# A nanobody against a plant DHHA1 domain-containing protein

Target, a DHHA1 domain-containing protein from Mesangiospermae: MSIQMGSYLIRLLELDPEQVISRGQVTLSQKQTLIDDCLQKSFEIALGCGQFGNCLAVNADAISMLRSELGNQLANKSRNSNLRAIGAVVYKVPELNNDEMLKISLRSLGQEDMTSISQEFGGGGHRNASSFLLSVAEFEKWKVGAEPSNAETA

Starting nanobody: DVQLVESGGGLVQPGGSLRLSCAASGDIRSLALLGWYRQAPGKQRELVATITYRGDTNYADSVKGRFTISRDNAKNTVYLQMNSLRPEDTAVYYCNAVKVPSAERENEYWGQGTLVTVSS

Predicted starting complex, target first:
């Protein structure tokens, strides 16, 4: 161990959790725990109100920087649930200062092409990783088992 | 890079109408969201209306029923039809666009603004 070990521990203890996560000082075990907690709260959606089949989604506002790993593991969970092998990672983008908009980040396993889905919503990306923007109100319509009372206000 | 150019501002009497236009040019692929914001003197910029690529609209409560946002994706242009204008609608109106070119990025662009004055 180098002379720097004590200095590193002191600096880590002084940081708040958000700064540690944003600086990439979170260990691999801590990252997987955060991902696992999020995956346990996954829910089913009908992509494009069913136009593109069903997959699992998660709200990732707290860990959106992990969206790639989270999305890949969610795509696997979707496949294991006999859904389309897609993971939909959903979060707000605070820099846009628009509480009515969500970013929908899609990840897929090998054979699924996400680009065509995201392009239907004005987004983009690659075969296995793409994204688009969607209103909160529209995303609620995609949730399987969504409450009818929200639909009456449209 | 994306450039946004607003037009259609001007002086109008209360109860009148104006139509704002905003033309997008440059690398205009993946314009996922277009919108209008406004800033009155001494106030913070506020959302007026947004429209998604698929046409889903959202309006500030203060303009619902009076203002209509629309977009023409073939022309890469967003419009704001403003009816029943009131003195409190006086502001500089800014066009806003959000580009989502990949799973990892979003980019926000602003126009220079166009002044709307509602006054007798």
């Amino acid at each position: 161990m180098s002379i720097q070990m004590g200095s590193y521990l002191i600096r880590l203890l002084e940081l708040d959790p958000e700064q540690v996560i944003s600086r990439g000082q979170v260990t691999l075990s801590q990252k997987q725990t955060l991902i696992d907690d999020c995956l346990q709260k996954s829910f089913e959606i009908a992509l494009g109100c069913g136009q593109f089949g069903n997959c699992l989604a998660v709200n990732a506002d707290a860990i959106s920087m992990l969206r790639s790993e989270l999305g890949n593991q969610l795509a696997n969970k979707s496949r294991n649930s006999n859904l389309r092998a897609i993971g939909a990672v959903v979060y707000k983008v605070p820099e846009l200062n628009n509480d009515e908009m969500l970013k929908i980040s899609l990840r897929s396993l090998g054979q699924e092409d996400m680009t065509s889905i995201s392009q239907e919503f004005g987004g983009g990306g690659h075969r296995n990783a793409s994204s688009f923007l969607l209103s909160v109100a529209e995303f609620e319509k995609w949730k399987v088992g969504a409450e009818p009372s929200n639909a009456e206000t449209a | 890079d994306v450039q946004l150019v607003e037009s259609g501002g001007g002086l109008v009497q209360p109860g009148g109408s104006l139509r704002l236009s905003c033309a997008a040019s440059g690398d205009i692929r993946s314009l996922a969201l277009l919108g209008w914001y406004r800033q009155a003197p001494g106030k913070q910029r506020e959302l007026v209306a947004t429209i998604t690529y698929r046409g889903d609209t959202n309006y500030a409560d203060s303009v619902k029923g009076r203002f209509t946002i629309s977009r023409d994706n073939a022309k890469n242009t967003v419009y704001l039809q403003m009816n029943s204008l009131r003195p409190e609608d006086t502001a500089v109106y800014y066009c806003n666009a959000v580009k989502v070119p990949s799973a990892e990025r979003e980019n926000e662009y602003w126009g220079q603004g166009t002044l709307v004055t509602v006054s007798s």

The site combined strands carrying target M101, K103, S131 and L133, helical segments around E95–L96 and Q119–F121, and the glycine run G122–G125. All structures and binding outcomes here were computed, not measured. Numbering is sequential along each chain, and residues belong to the nanobody unless marked as the target's. Each variant was made from, and compared with, the parent sequence, the best design up to that point.

## The CDR3 tip and the CDR2 edge

L31P+A103N altered a CDR1 leucine that grazed target G122 and a CDR3 alanine resting on target A129 and S130. Predicted binding was reduced. Neither new residue held a steady contact, and hydrogen bonds to target G125, S131 and R67 disappeared despite new contacts with target K103. CDR3 may have shifted, though either substitution could have been responsible.

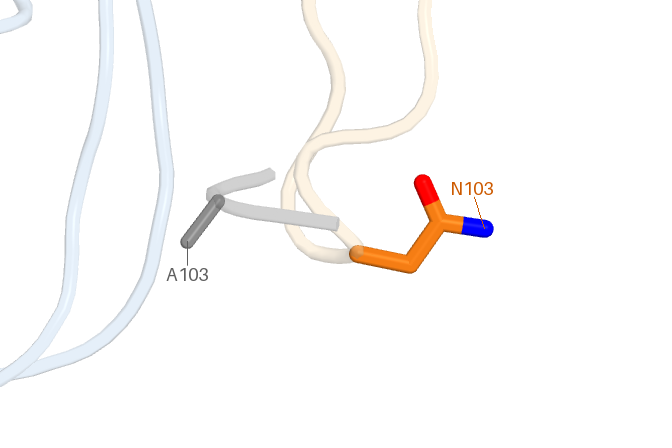
A103N, with the old binder laid onto the new pose and no target residue close enough to draw; close-ups show old side chains in gray, new ones in orange and target residues in blue. Only one of the repeated predictions is pictured each time, with dashes for its possible hydrogen bonds; the text counts only contacts that most of the models share.

R54L replaced a CDR2 arginine that lay against target F121 and formed a salt bridge with target E120. The modelled interaction got weaker. Leucine kept only the F121 contact, so the likely cost was losing the salt bridge with nothing in return.

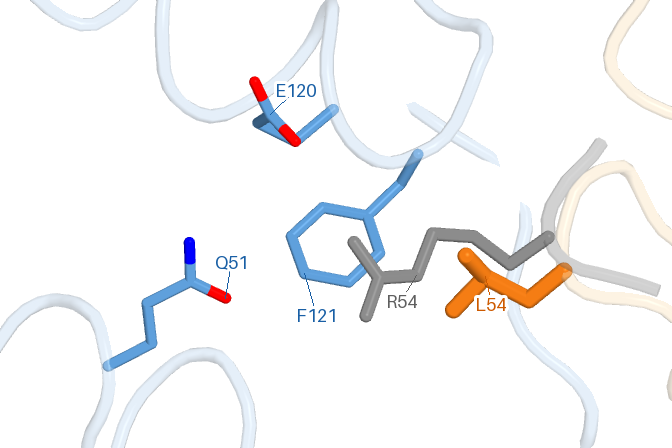
R54L with target Q51, E120 and F121.

S102N+E104D changed two CDR3 residues: S102 hydrogen-bonded through its backbone to target S131, while E104 paired with target R67 and R107. The calculation favored this variant, which became the parent sequence. The same contacts persisted, leaving the gain unexplained. A shorter acid might hold its salt bridges with less flexibility, but neither substitution was tested alone.

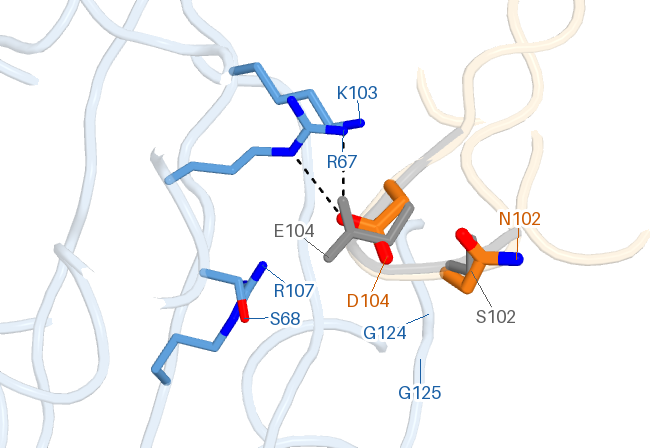
E104D and S102N with target R67, K103, R107, G124 and G125.

D56S removed a CDR2 negative charge close to target E138. The predicted effect was negative. Serine relieved the apparent repulsion and hydrogen-bonded to target S135, so the contacts did not account for the result.

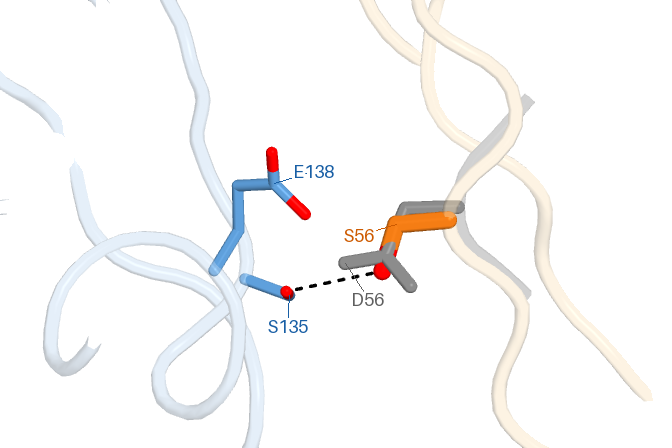
D56S with target S135 and E138.

T52R exchanged a CDR2 threonine lying against target M101. Predicted binding fell sharply, and no reliable pose emerged. A long, charged side chain plausibly could not fit beside the methionine.

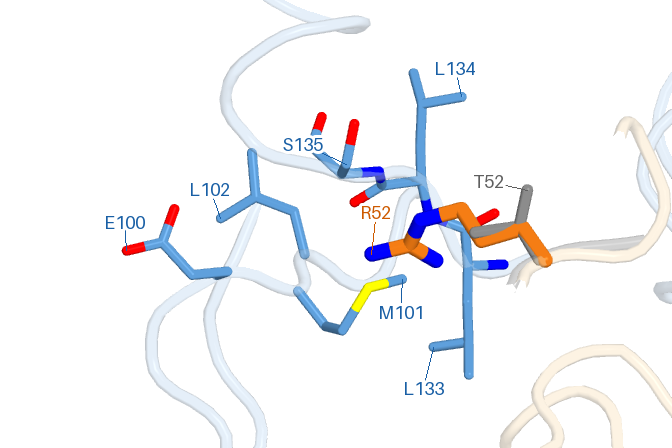
T52R laid onto the earlier design's pose, with target E100, M101, L133 and S135.

## The flanks at target L96 and G122

E108L replaced a CDR3 glutamate in marginal contact with target E95 and L96. Predicted binding improved, and the substitution was carried forward. Leucine settled against both residues, probably suiting a surface formed by a leucine and the aliphatic stem of an acid. Framework Y37 gained a hydrogen bond to the target L96 backbone, framework L47 met target N98, and R54 bonded to the target E120 backbone.

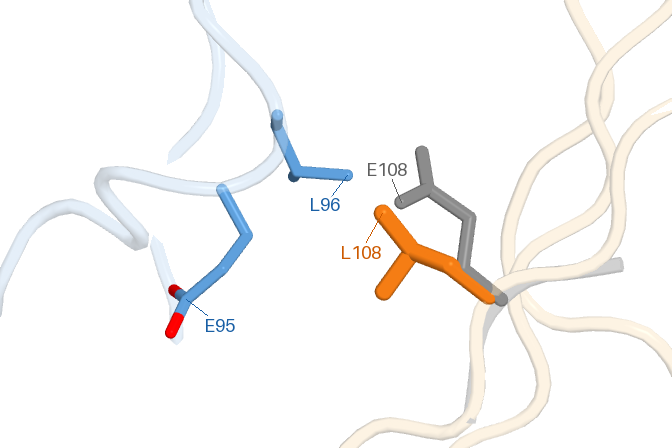
E108L with target E95 and L96.

S30H enlarged a CDR1 serine that only brushed target G122. Predicted binding was essentially unchanged, and serine stayed. Histidine lay against target G123 and hydrogen-bonded to its backbone, perhaps merely trading one bond to water for one to protein.

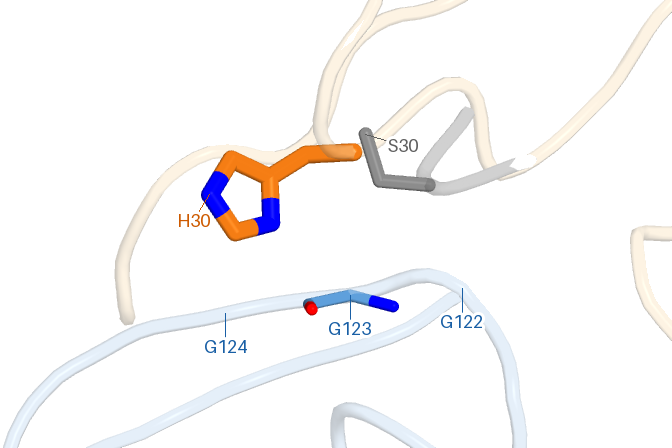
S30H with target G122, G123 and G124, the old binder laid onto the new pose.

L108D put an acid in place of the leucine covering target E95 and L96. This variant was a much poorer predicted binder. Aspartate made no lasting contact, and R105 lost its backbone hydrogen bond to target K103. Together with E108L, this suggested that the patch preferred nonpolar contact to a negative charge near target E95.

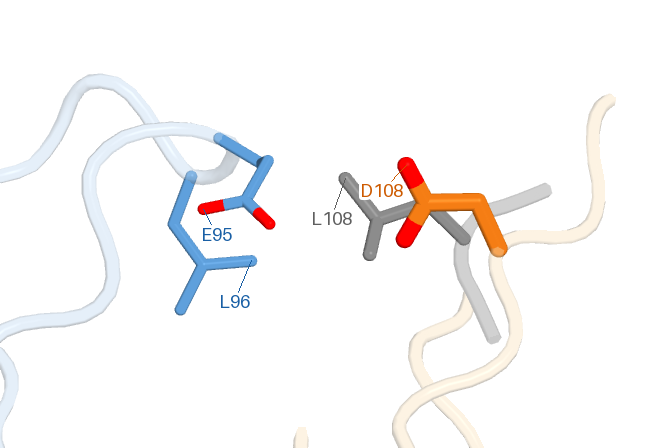
L108D with target E95 and L96.

## The central strands and their rim

R54H+N102L changed both the arginine engaging target E120 and F121 and the asparagine whose backbone bonded to target S131. The calculation strongly disfavored the pair and could not place the nanobody with confidence. Histidine, usually neutral, would be a poor salt-bridge partner, but its share of the loss was unknown.

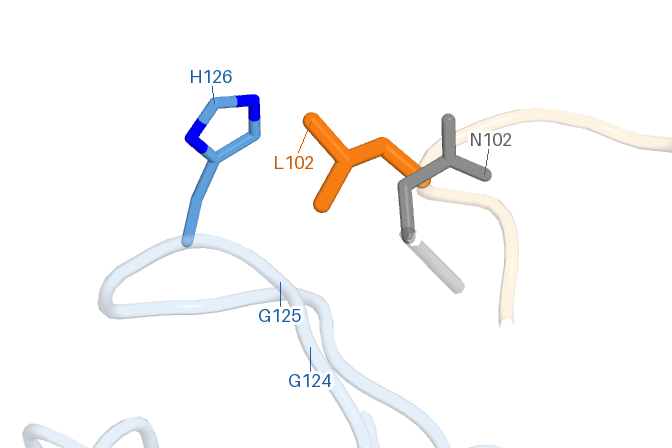
N102L with target G124, G125 and H126.

L33I+T52P altered a CDR1 leucine packed against target M101 and L133, and the threonine now just touching target M101. The modelled interaction weakened. Both new residues kept those contacts, although R54 lost its bond to the target E120 backbone. Isoleucine's branching or proline's rigidity may have disturbed the fit.

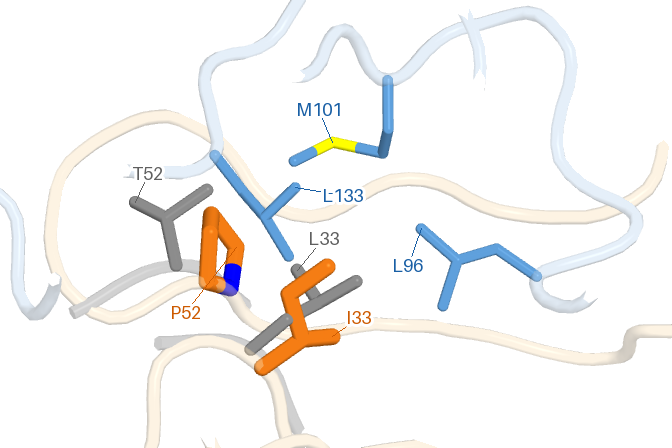
L33I and T52P with target L96, M101 and L133.

A32Y+P101A replaced a CDR1 alanine seated on target L133 and a CDR3 proline lightly touching target G124 and G125. The predicted effect was strongly negative, with no trustworthy pose. Tyrosine may have been too large for the alanine's space, or CDR3 may have loosened without proline.

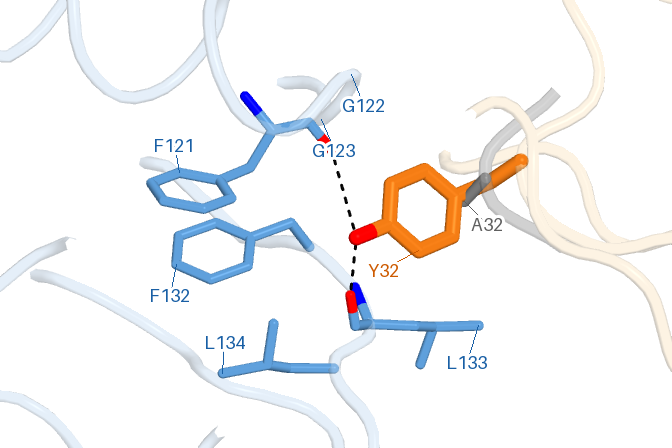
A32Y with target F121, G122, G123, F132 and L133.

Y53L removed a CDR2 aromatic ring spread over target E120, F121 and G122. Predicted binding stayed about level, and the parent sequence was retained. Leucine only skimmed target Q119 and G122, suggesting that the ring's broader contact was dispensable.

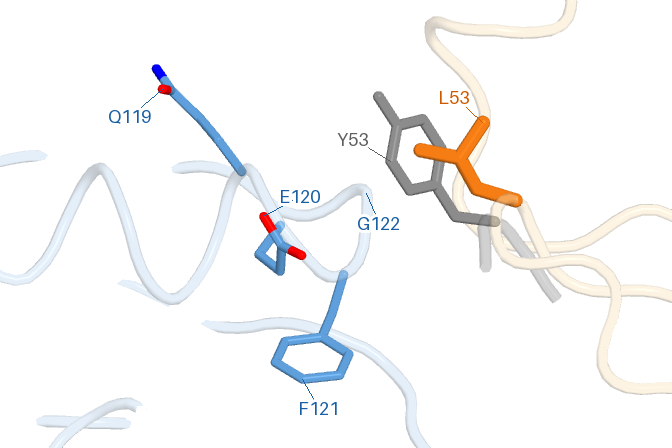
Y53L with target Q119, E120, F121 and G122.

Y53H+V98W changed that same tyrosine along with a CDR3 valine contacting target L96 and L133. Predicted binding was greatly reduced. Histidine still met target F121 and G122, and tryptophan added target E95 to valine's contacts, but D104 no longer packed against target R67 and R105 lost its bond to target K103. Since position 53 had tolerated leucine, crowding by tryptophan was the likelier, though unproven, cause.

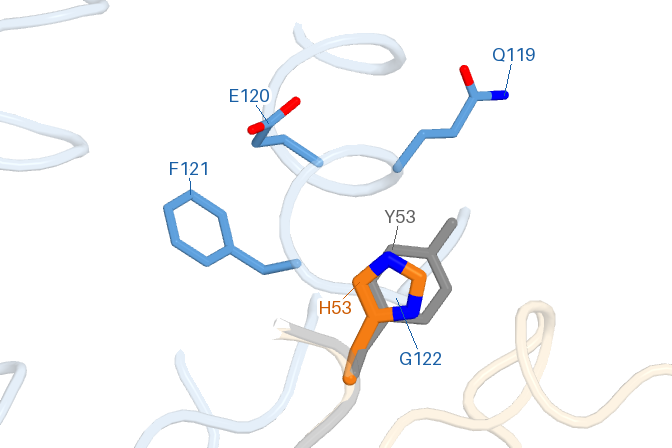
Y53H with target Q119, E120, F121 and G122.

## CDR1 and CDR2 around the Q119–F121 helix

S30R returned to the serine at the edge of target G122. The variant was a better predicted binder and became the parent sequence. Arginine packed along target G122 and Q119, which histidine had not reached, so its length probably helped; it formed no salt bridge. The gain came despite R54 losing its bond to the target E120 backbone and N58 leaving target E100.

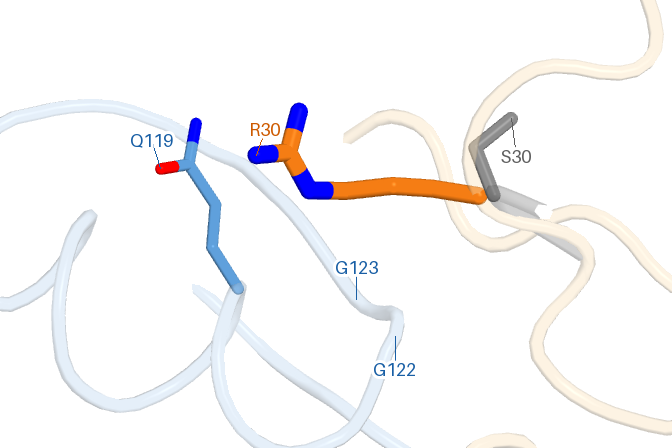
S30R with target Q119, G122 and G123.

R54Y again replaced the arginine paired with target E120 and resting on target F121. The calculation showed no clear preference, so arginine remained. Tyrosine packed against target F121 and L134 and hydrogen-bonded to the target S135 backbone. These added contacts, which leucine had lacked, apparently compensated for the salt bridge.

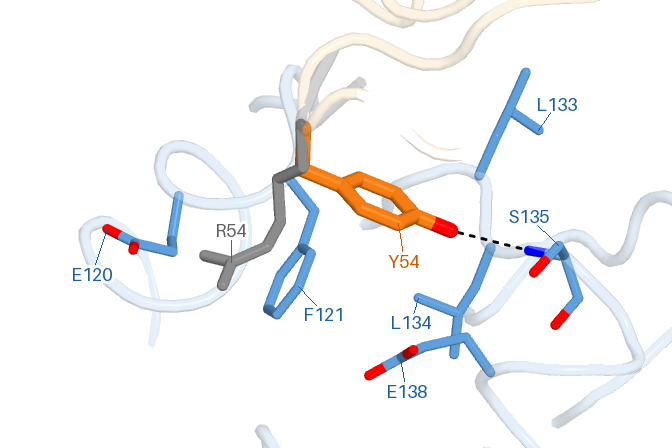
R54Y with target E120, F121, L133, L134 and S135.

L33F+R54H changed that arginine together with the leucine now contacting target L96, M101 and L133. The modelled interaction got far weaker. Phenylalanine kept target M101 and L133 but lost L96, while histidine kept target F121 and exchanged the E120 salt bridge for a backbone hydrogen bond. R30 also slipped off target Q119. Both variants containing H54 fared badly, yet each carried a second substitution that could have contributed.

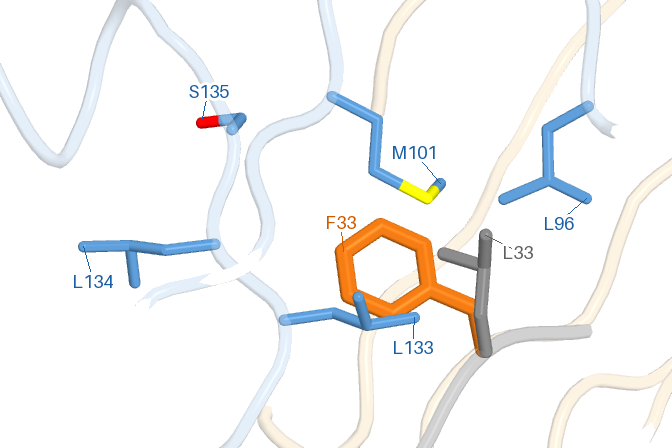
L33F with target L96, M101, L133, L134 and S135.

## The interface as a whole

The best design carried S30R+S102N+E104D+E108L. It was a far better predicted binder than the starting nanobody, with a confidently modelled interface.

Final sequence: DVQLVESGGGLVQPGGSLRLSCAASGDIRRLALLGWYRQAPGKQRELVATITYRGDTNYADSVKGRFTISRDNAKNTVYLQMNSLRPEDTAVYYCNAVKVPNADRENLYWGQGTLVTVSS

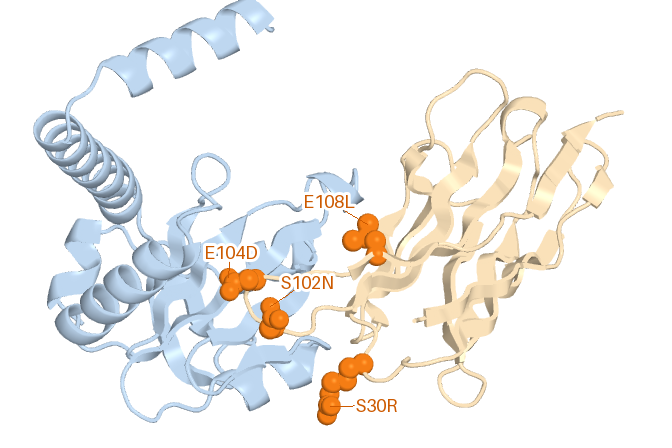
The final complex, with the target in pale blue, the binder in pale orange and side chains differing from the start as orange spheres.

The predictions favored a compact, largely nonpolar center, with A32, L33, T52, V98 and V100 covering target L96, M101 and L133. Beside it, CDR3 used backbone hydrogen bonds to target G124, G125, S131 and K103, and placed D104 against target R67 and R107 and E106 against target K103. At the flanks, the calculation preferred leucine at 108 and a long arginine at 30. Position 54 did best with either arginine for target E120 or tyrosine reaching target L134 and S135, while position 53 accepted tyrosine or leucine.

The clearest things to avoid were an acid at 108, arginine at 52, leucine at 54 and serine at 56. Large aromatics at 32, 33 or 98, new prolines at 31 or 52, and histidine at 54 were also disfavored, although only in paired substitutions.